# A helical minibinder against a Kalanchoe S-protein homolog

## The starting design

The starting design is a 75-residue minibinder that rests its first and third helices against an S-protein homolog from Kalanchoe fedtschenkoi. All structures and outcomes described here come from computation, and none from binding experiments.

Target sequence: MRSLLLIALVCTWVLNGDAETNEDLQWAKTHVRLFNKSERGVSMVEQCWSSDDDLGPHTVGFGQYYEFTFRPNWWGTTKFMCKVMFNNDGVWKYFLAYKYWRDSPVCAAKRQCDWDVNETQACRFDGQVCIKYT

Starting binder sequence: QSPEERSQQAVRVRMEGFRRFERAHAQSDAEADQKGAGPGERAAAKQRLIEQMAEFLRQNQLPDQEVEFMKQVAQ

This is the structural model for those sequences.
Amino acid sequence: MRSLLLIALVCTWVLNGDAETNEDLQWAKTHVRLFNKSERGVSMVEQCWSSDDDLGPHTVGFGQYYEFTFRPNWWGTTKFMCKVMFNNDGVWKYFLAYKYWRDSPVCAAKRQCDWDVNETQACRFDGQVCIKYT
Amino acid sequence: QSPEERSQQAVRVRMEGFRRFERAHAQSDAEADQKGAGPGERAAAKQRLIEQMAEFLRQNQLPDQEVEFMKQVAQ
């Protein structure tokens, strides 16, 4: 069991080193997380895109999250669209997960925009923005 | 065509439609700046570009729900 502890410590040190490098690279990056807060505790499939990027579909278990990062363009026009489907029921629900003018005043200090996503709405963690799906 | 191929095609279409809208809107705003157009004229021009995007999306068979969403995003 001591070897497993040494492996864990080495992994922690390597991750800390990589995290420090990644933190330097993330000075301009914005992070978005979509948390599966299903009212029924079911799985969520999400798919997000912008005019420049297609992030593809991902399955997110109840209570888990999907995270993506991007560099906002210097004009402040970057938008990320998302659609979600719960329990593989074939019903897509659409919301705008990032819009600079709406989200940056709250999210900018930490470069972090997080959403609680359920079957009826998506709410940003600060509670000031809740979106009814399209 | 497989469901994955239809899904990938839909992604390409909505990305292209939105990209075209963004370019056209930037050009429209630049022209409005040069001639000193007011907010009403800018809003009307933007609305025409949004409908052009929506028409492109519909012609490429995106669902009405997704077209309406993309129109809301462009506002």

Helix 1 runs past the target's Trp49 and the loop from Ser51 to Asp54. Helix 3 covers strand residues Met81, Tyr94, Phe95 and Leu96 and reaches the terminal Thr134. Each variant is compared with the working design, the best so far, which is initially the starting design.

## Polar contacts on helices 1 and 3

The first swap is Q65F. The binder's Gln65 lies against the target's Tyr94 and Thr134 and hydrogen-bonds to the backbone of Trp92 and Thr134. Predicted binding is much weaker, and the variant cannot be placed reliably on the target. A phenyl ring is probably a poor substitute because it adds bulk and cannot form these bonds.

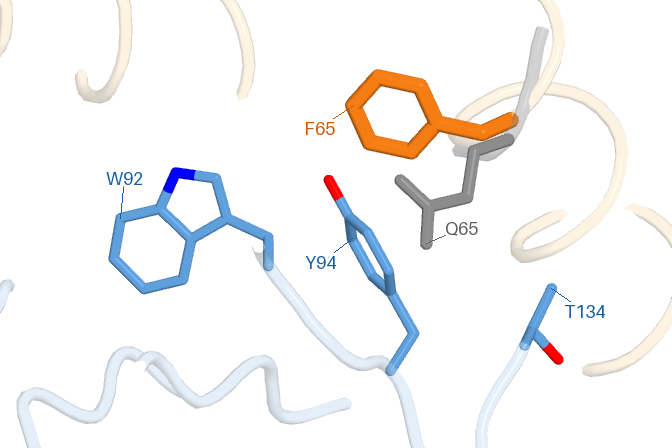
Q65F laid onto the earlier pose near the target's Trp92, Tyr94 and Thr134, with the old side chain gray, the new one orange and target residues blue. Only one of the repeated predictions is pictured each time, with dashes for its possible hydrogen bonds; the text follows the consensus of the predictions, so the two can differ.

The next variant pairs Q65F with E22D, shortening a binder glutamate that hydrogen-bonds to the target's Ser51. It comes out far behind in the prediction, with an uncertain pose. Since Q65F does this alone, the effect of Asp22 remains unknown.

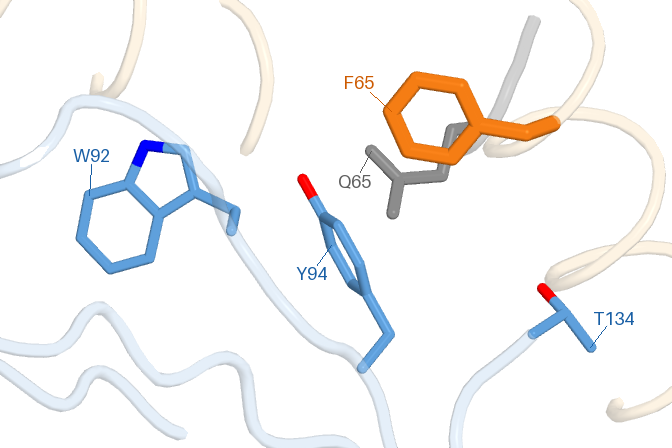
Q65F beside the target's Trp92, Tyr94 and Thr134.

R19K and E66Q are made together. The binder's Arg19 hydrogen-bonds to the backbone of target Ser51, while its Glu66 leans on and hydrogen-bonds to target Tyr94. The pair is expected to reduce affinity sharply, and no dependable binding mode emerges. Lysine lacks arginine's broad hydrogen-bonding group, and glutamine lacks glutamate's charge; either difference could matter.

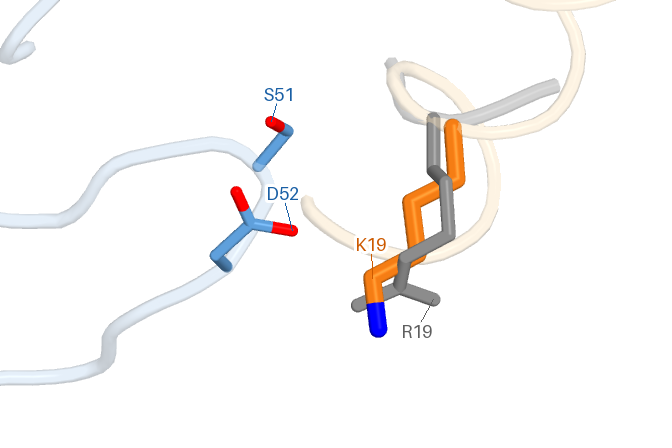
R19K laid onto the earlier pose near the target's Ser51 and Asp52.

E22L replaces the binder glutamate bonded to target Ser51 with a hydrophobic side chain. This variant is expected to be a much weaker binder, and its placement is unresolved. Leucine cannot accept a hydrogen bond, which suggests that this polar contact helps locate helix 1.

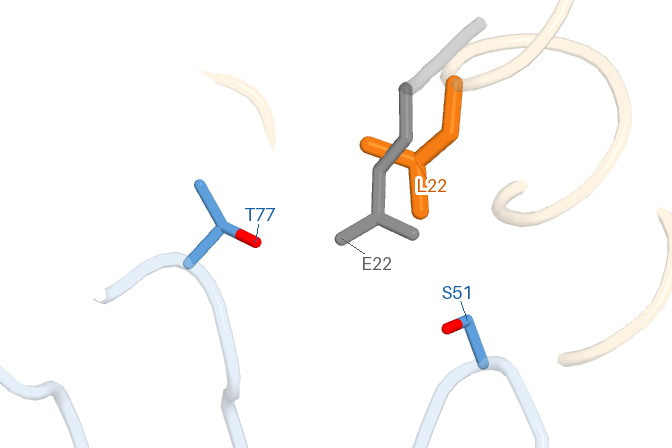
E22L near the target's Ser51 and Thr77.

## The loop before helix 3 and the periphery of helix 1

L62A and P63T alter neighboring binder loop residues, neither in lasting contact with the target. The variant comes out ahead in the prediction and becomes the working design. Ala62 and Thr63 also stay clear of the target, although the binder's Phe18 now reaches target Lys79. The loop may let the helices settle differently, but the contacts do not establish this or single out either swap.

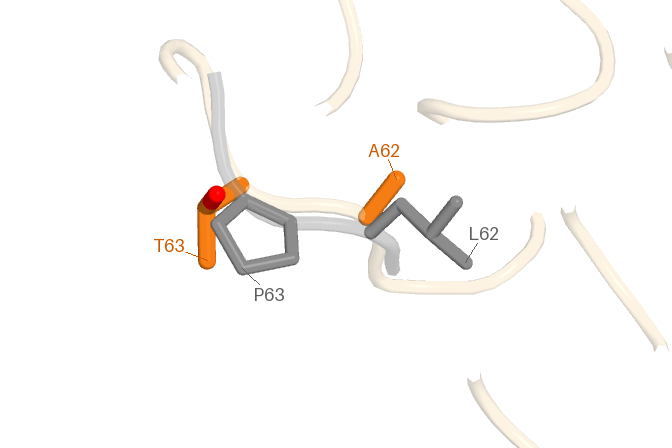
L62A and P63T, with no target residue close enough to draw.

H25K changes a helix 1 residue that has no persistent target partner. Predicted binding is essentially unchanged, and the swap is not kept. Lys25 likewise makes no lasting contact, so its charge probably has little to act on.

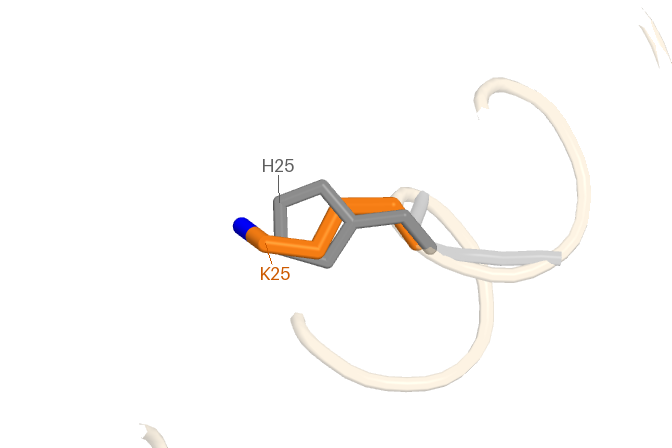
H25K, with no target residue near enough to be shown.

## Contacts around the target's Ser51 loop and Tyr94

F18I is combined with E22T. The binder's Phe18 touches the target's Ser51, Lys79 and Met81, and its Glu22 hydrogen-bonds to Ser51. These swaps are expected to reduce affinity greatly. Ile18 and Thr22 each touch only Ser51, without that hydrogen bond. Binder Met70 gains contact with target Trp49, but Val11 and Arg14 leave that ring, and Val11 also leaves target Asp54. The missing bond or the two β-branched side chains, which suit helices poorly, may be responsible.

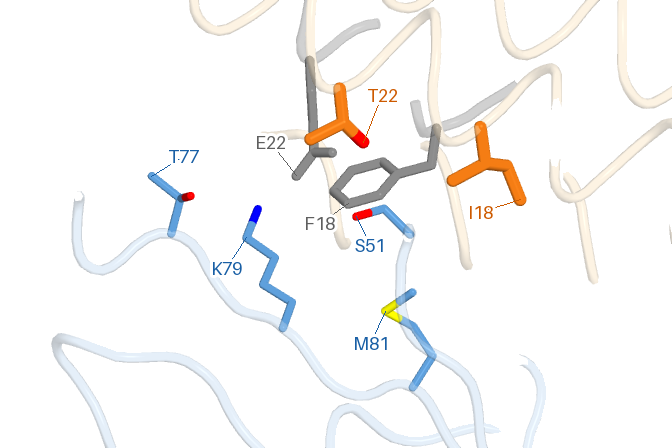
F18I and E22T with the target's Ser51, Thr77, Lys79 and Met81.

The following variant carries M15S and E66K. Binder Met15 stretches across the target's Trp49, Asp52, Asp53 and Asp54, while binder Glu66 bonds to target Tyr94. Predicted binding is far weaker, with no trustworthy pose. Serine is probably too small to cover the same surface, and lysine reverses the charge at position 66, but their effects cannot be separated.

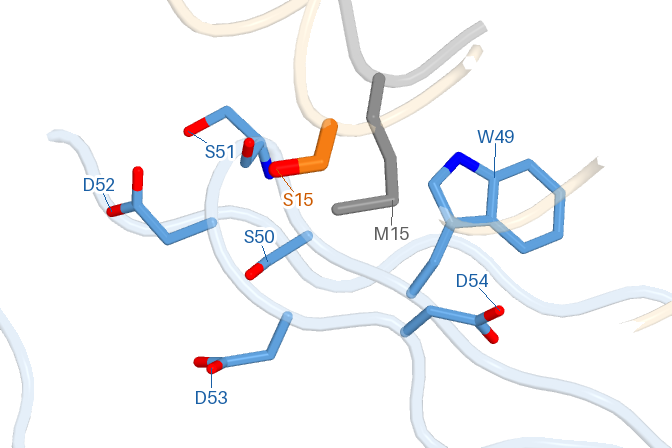
M15S laid onto the earlier pose beside target residues Trp49 through Asp54.

F18M, on its own, replaces the binder ring that touches the target's Ser51, Lys79 and Met81. The swap is expected to enhance affinity and is carried forward. Met18 touches only Ser51, and the binder's Met15 trades target Trp49 for Ser51. The contacts do not explain the gain, though flexible, unbranched methionine may fit more easily. Losing Lys79 and Met81 at this position is therefore unlikely to account for the earlier result with Ile18.

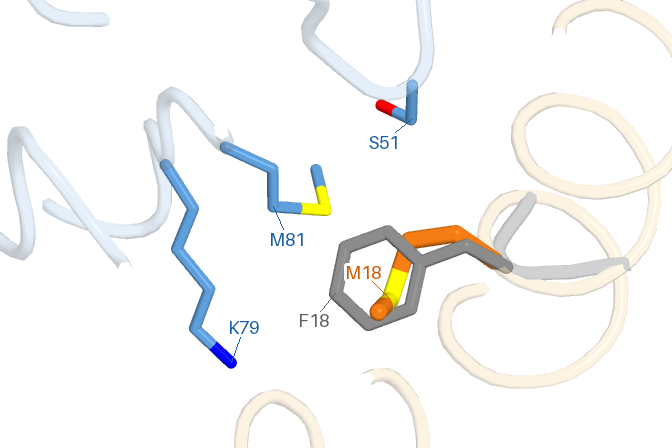
F18M near the target's Ser51, Lys79 and Met81.

R19K returns alongside Q65N. Binder Arg19 rests on target Ser51 and bonds to its backbone; binder Gln65 touches target Tyr94 and bonds to the backbone of Trp92 and Thr134. The prediction puts this variant far behind. Lys19 still touches Ser51 and forms a salt bridge with target Asp52, but loses the backbone bond. Asn65 only grazes Trp92 and Tyr94, and the binder's Glu68, Phe69 and Gln72 all lose Thr134. Asparagine may be too short to secure helix 3, though Lys19 could also contribute.

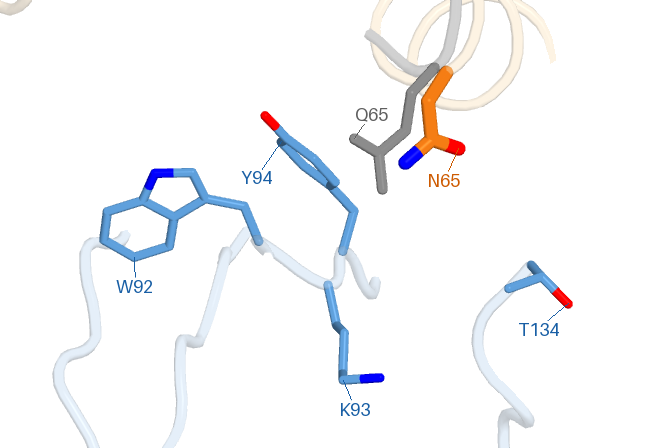
Q65N with the target's Trp92, Lys93, Tyr94 and Thr134.

E66Y and A74L enlarge two residues of helix 3. Glu66 lies against and bonds to the target's Tyr94, whereas Ala74 just brushes target Lys79. The result is expected to be a far weaker binder and has no well-defined pose. Crowding or the missing carboxylate could explain this. Every swap at position 66 has had a companion, so its role remains an inference.

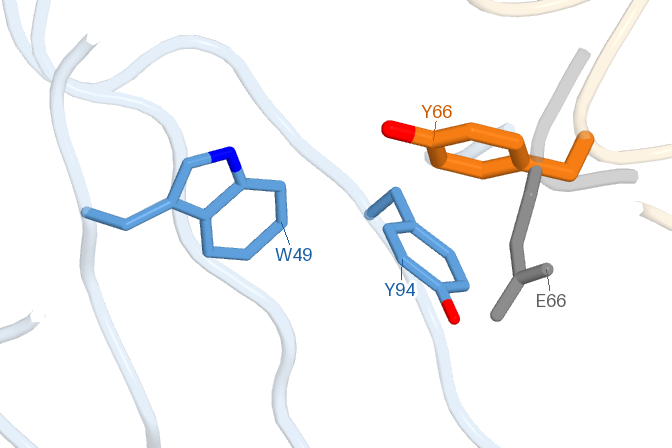
E66Y laid onto the earlier pose near the target's Trp49 and Tyr94.

## Positions 25 and 22 on helix 1

H25K is tried again, now with Met18 present and His25 still free of steady target contacts. The variant comes out about level in the prediction and is set aside. Lys25 again finds no partner, consistent with a position outside the interface.

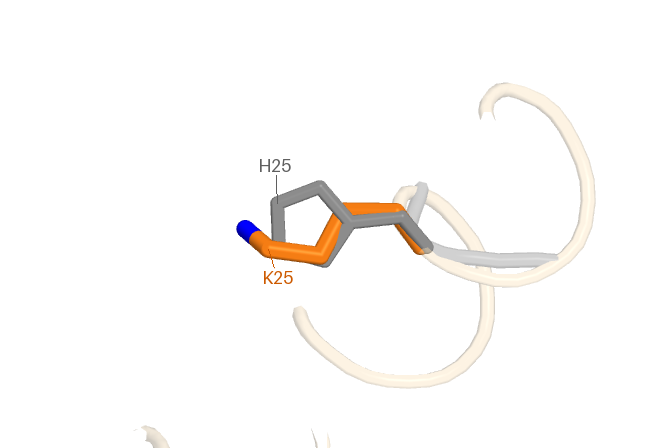
H25K, with no target residue within drawing range.

E22L is also repeated, again replacing the binder residue that bonds to target Ser51. Once more, predicted binding is much weaker. This time the binder adopts a shifted pose, with Leu22 against target Met81. The binder's Met15 and Met18 move onto target Trp49 as Val11 and Arg14 leave it, and Val11 loses target Asp54. The new hydrophobic contacts apparently do not replace the positioning that Glu22 provides.

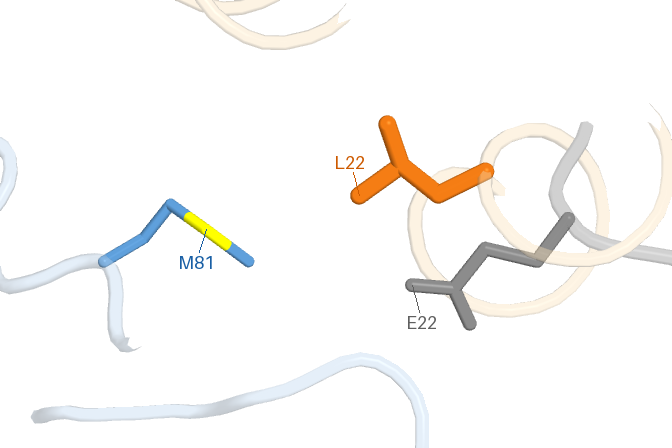
E22L near the target's Met81, with the old binder laid onto the new pose.

## The face around the target's Met81, Trp49 and Gln47

M70E puts a charge where the binder's Met70 lies against the target's Met81. It is expected to reduce affinity substantially, and the model finds no convincing placement. A carboxylate pressed against methionine would probably shed water without gaining a polar partner.

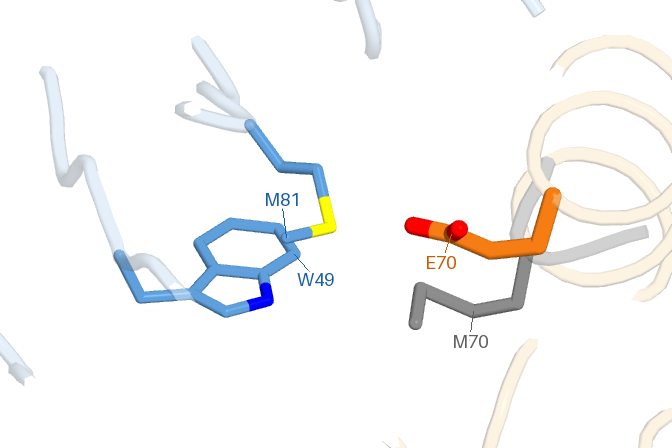
M70E laid onto the earlier pose near the target's Trp49 and Met81.

R14M replaces a binder arginine that rests on target Trp49, close to the positively charged target Lys83. Predicted binding is stronger, and this becomes the working design. Met14 keeps the Trp49 contact, and binder Ser7 now hydrogen-bonds to Lys83 through both backbone and side chain. Binder Met15 returns from Ser51 to Trp49, while Val11 loses target Asp54. Methionine likely preserves the useful packing while removing repulsion between like charges.

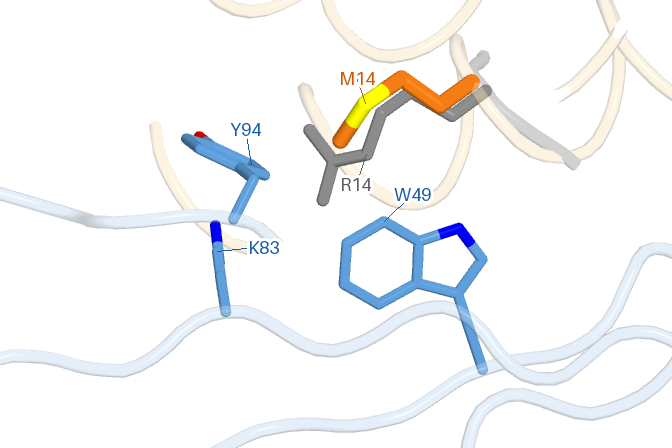
R14M with the target's Trp49, Lys83 and Tyr94.

M15Y is paired with V73E. Binder Met15 spans the target's Trp49 and Asp52 through Asp54; binder Val73 sits against target Met81 and Leu96, its backbone bonded to Lys79. The variant falls far behind in the prediction and lacks a reliable pose. Tyrosine may be too bulky for the loop, or glutamate too polar for the hydrophobic patch.

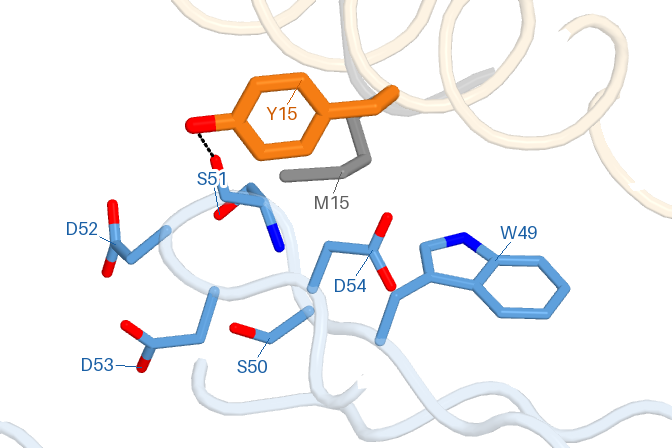
M15Y beside target residues Trp49 through Asp54.

Q8M and R19L make two polar binder residues hydrophobic. Gln8 hydrogen-bonds to target Gln47, and Arg19 to the backbone of target Ser51. The variant is expected to be a weaker binder. Met8 has no lasting contact, and Leu19 touches Ser51 without bonding to it. Binder Val11 gains target Gln47 and Asp54, but Val73 loses its backbone bond to Lys79. The lost hydrogen bonds plausibly outweigh the added packing, though neither swap is isolated.

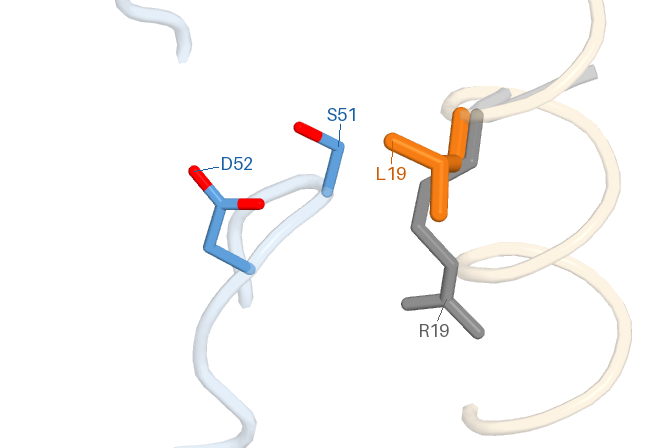
R19L near the target's Ser51 and Asp52.

## The final design and the target's preferences

The best design carries L62A, P63T, F18M and R14M. Its predicted binding is much stronger than that of the starting design, and its interface is modelled with confidence.

Final binder sequence: QSPEERSQQAVRVMMEGMRRFERAHAQSDAEADQKGAGPGERAAAKQRLIEQMAEFLRQNQATDQEVEFMKQVAQ

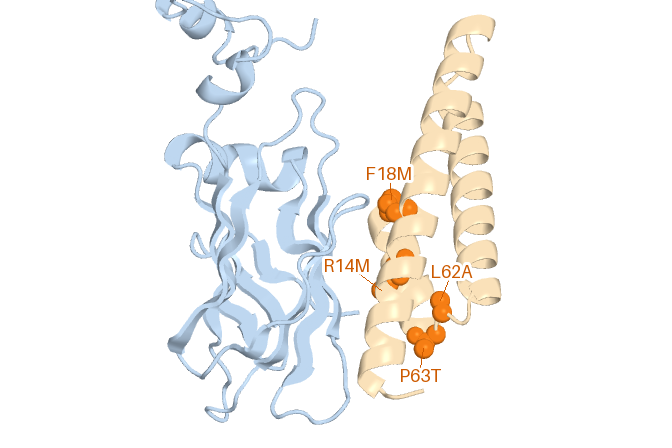
The final complex, with the target pale blue, the binder pale orange and side chains that differ from the start as orange spheres.

The predictions favor a hydrophobic center. Binder Val11, Met14, Met15 and Phe69 cover the target's Trp49, while Phe69, Met70 and Val73 cover its Met81. Methionine is preferred over arginine at position 14, near target Lys83, and over phenylalanine at 18, beside target Ser51.

Around that center, they favor polar side chains long enough to reach their partners. The clearest cases are Glu22, bonded to target Ser51, and Gln65, bonded to the backbone of target Trp92 and Thr134. Gln8, Arg19 and Glu66 also appear worth keeping, though they are changed only in paired swaps. Away from the target, Ala62 and Thr63 are favored together, and position 25 accepts histidine or lysine. The changes to avoid, according to the predictions, are positive charge at 14, negative charge at 70, and hydrophobic replacements for the hydrogen-bonding residues at 22 and 65.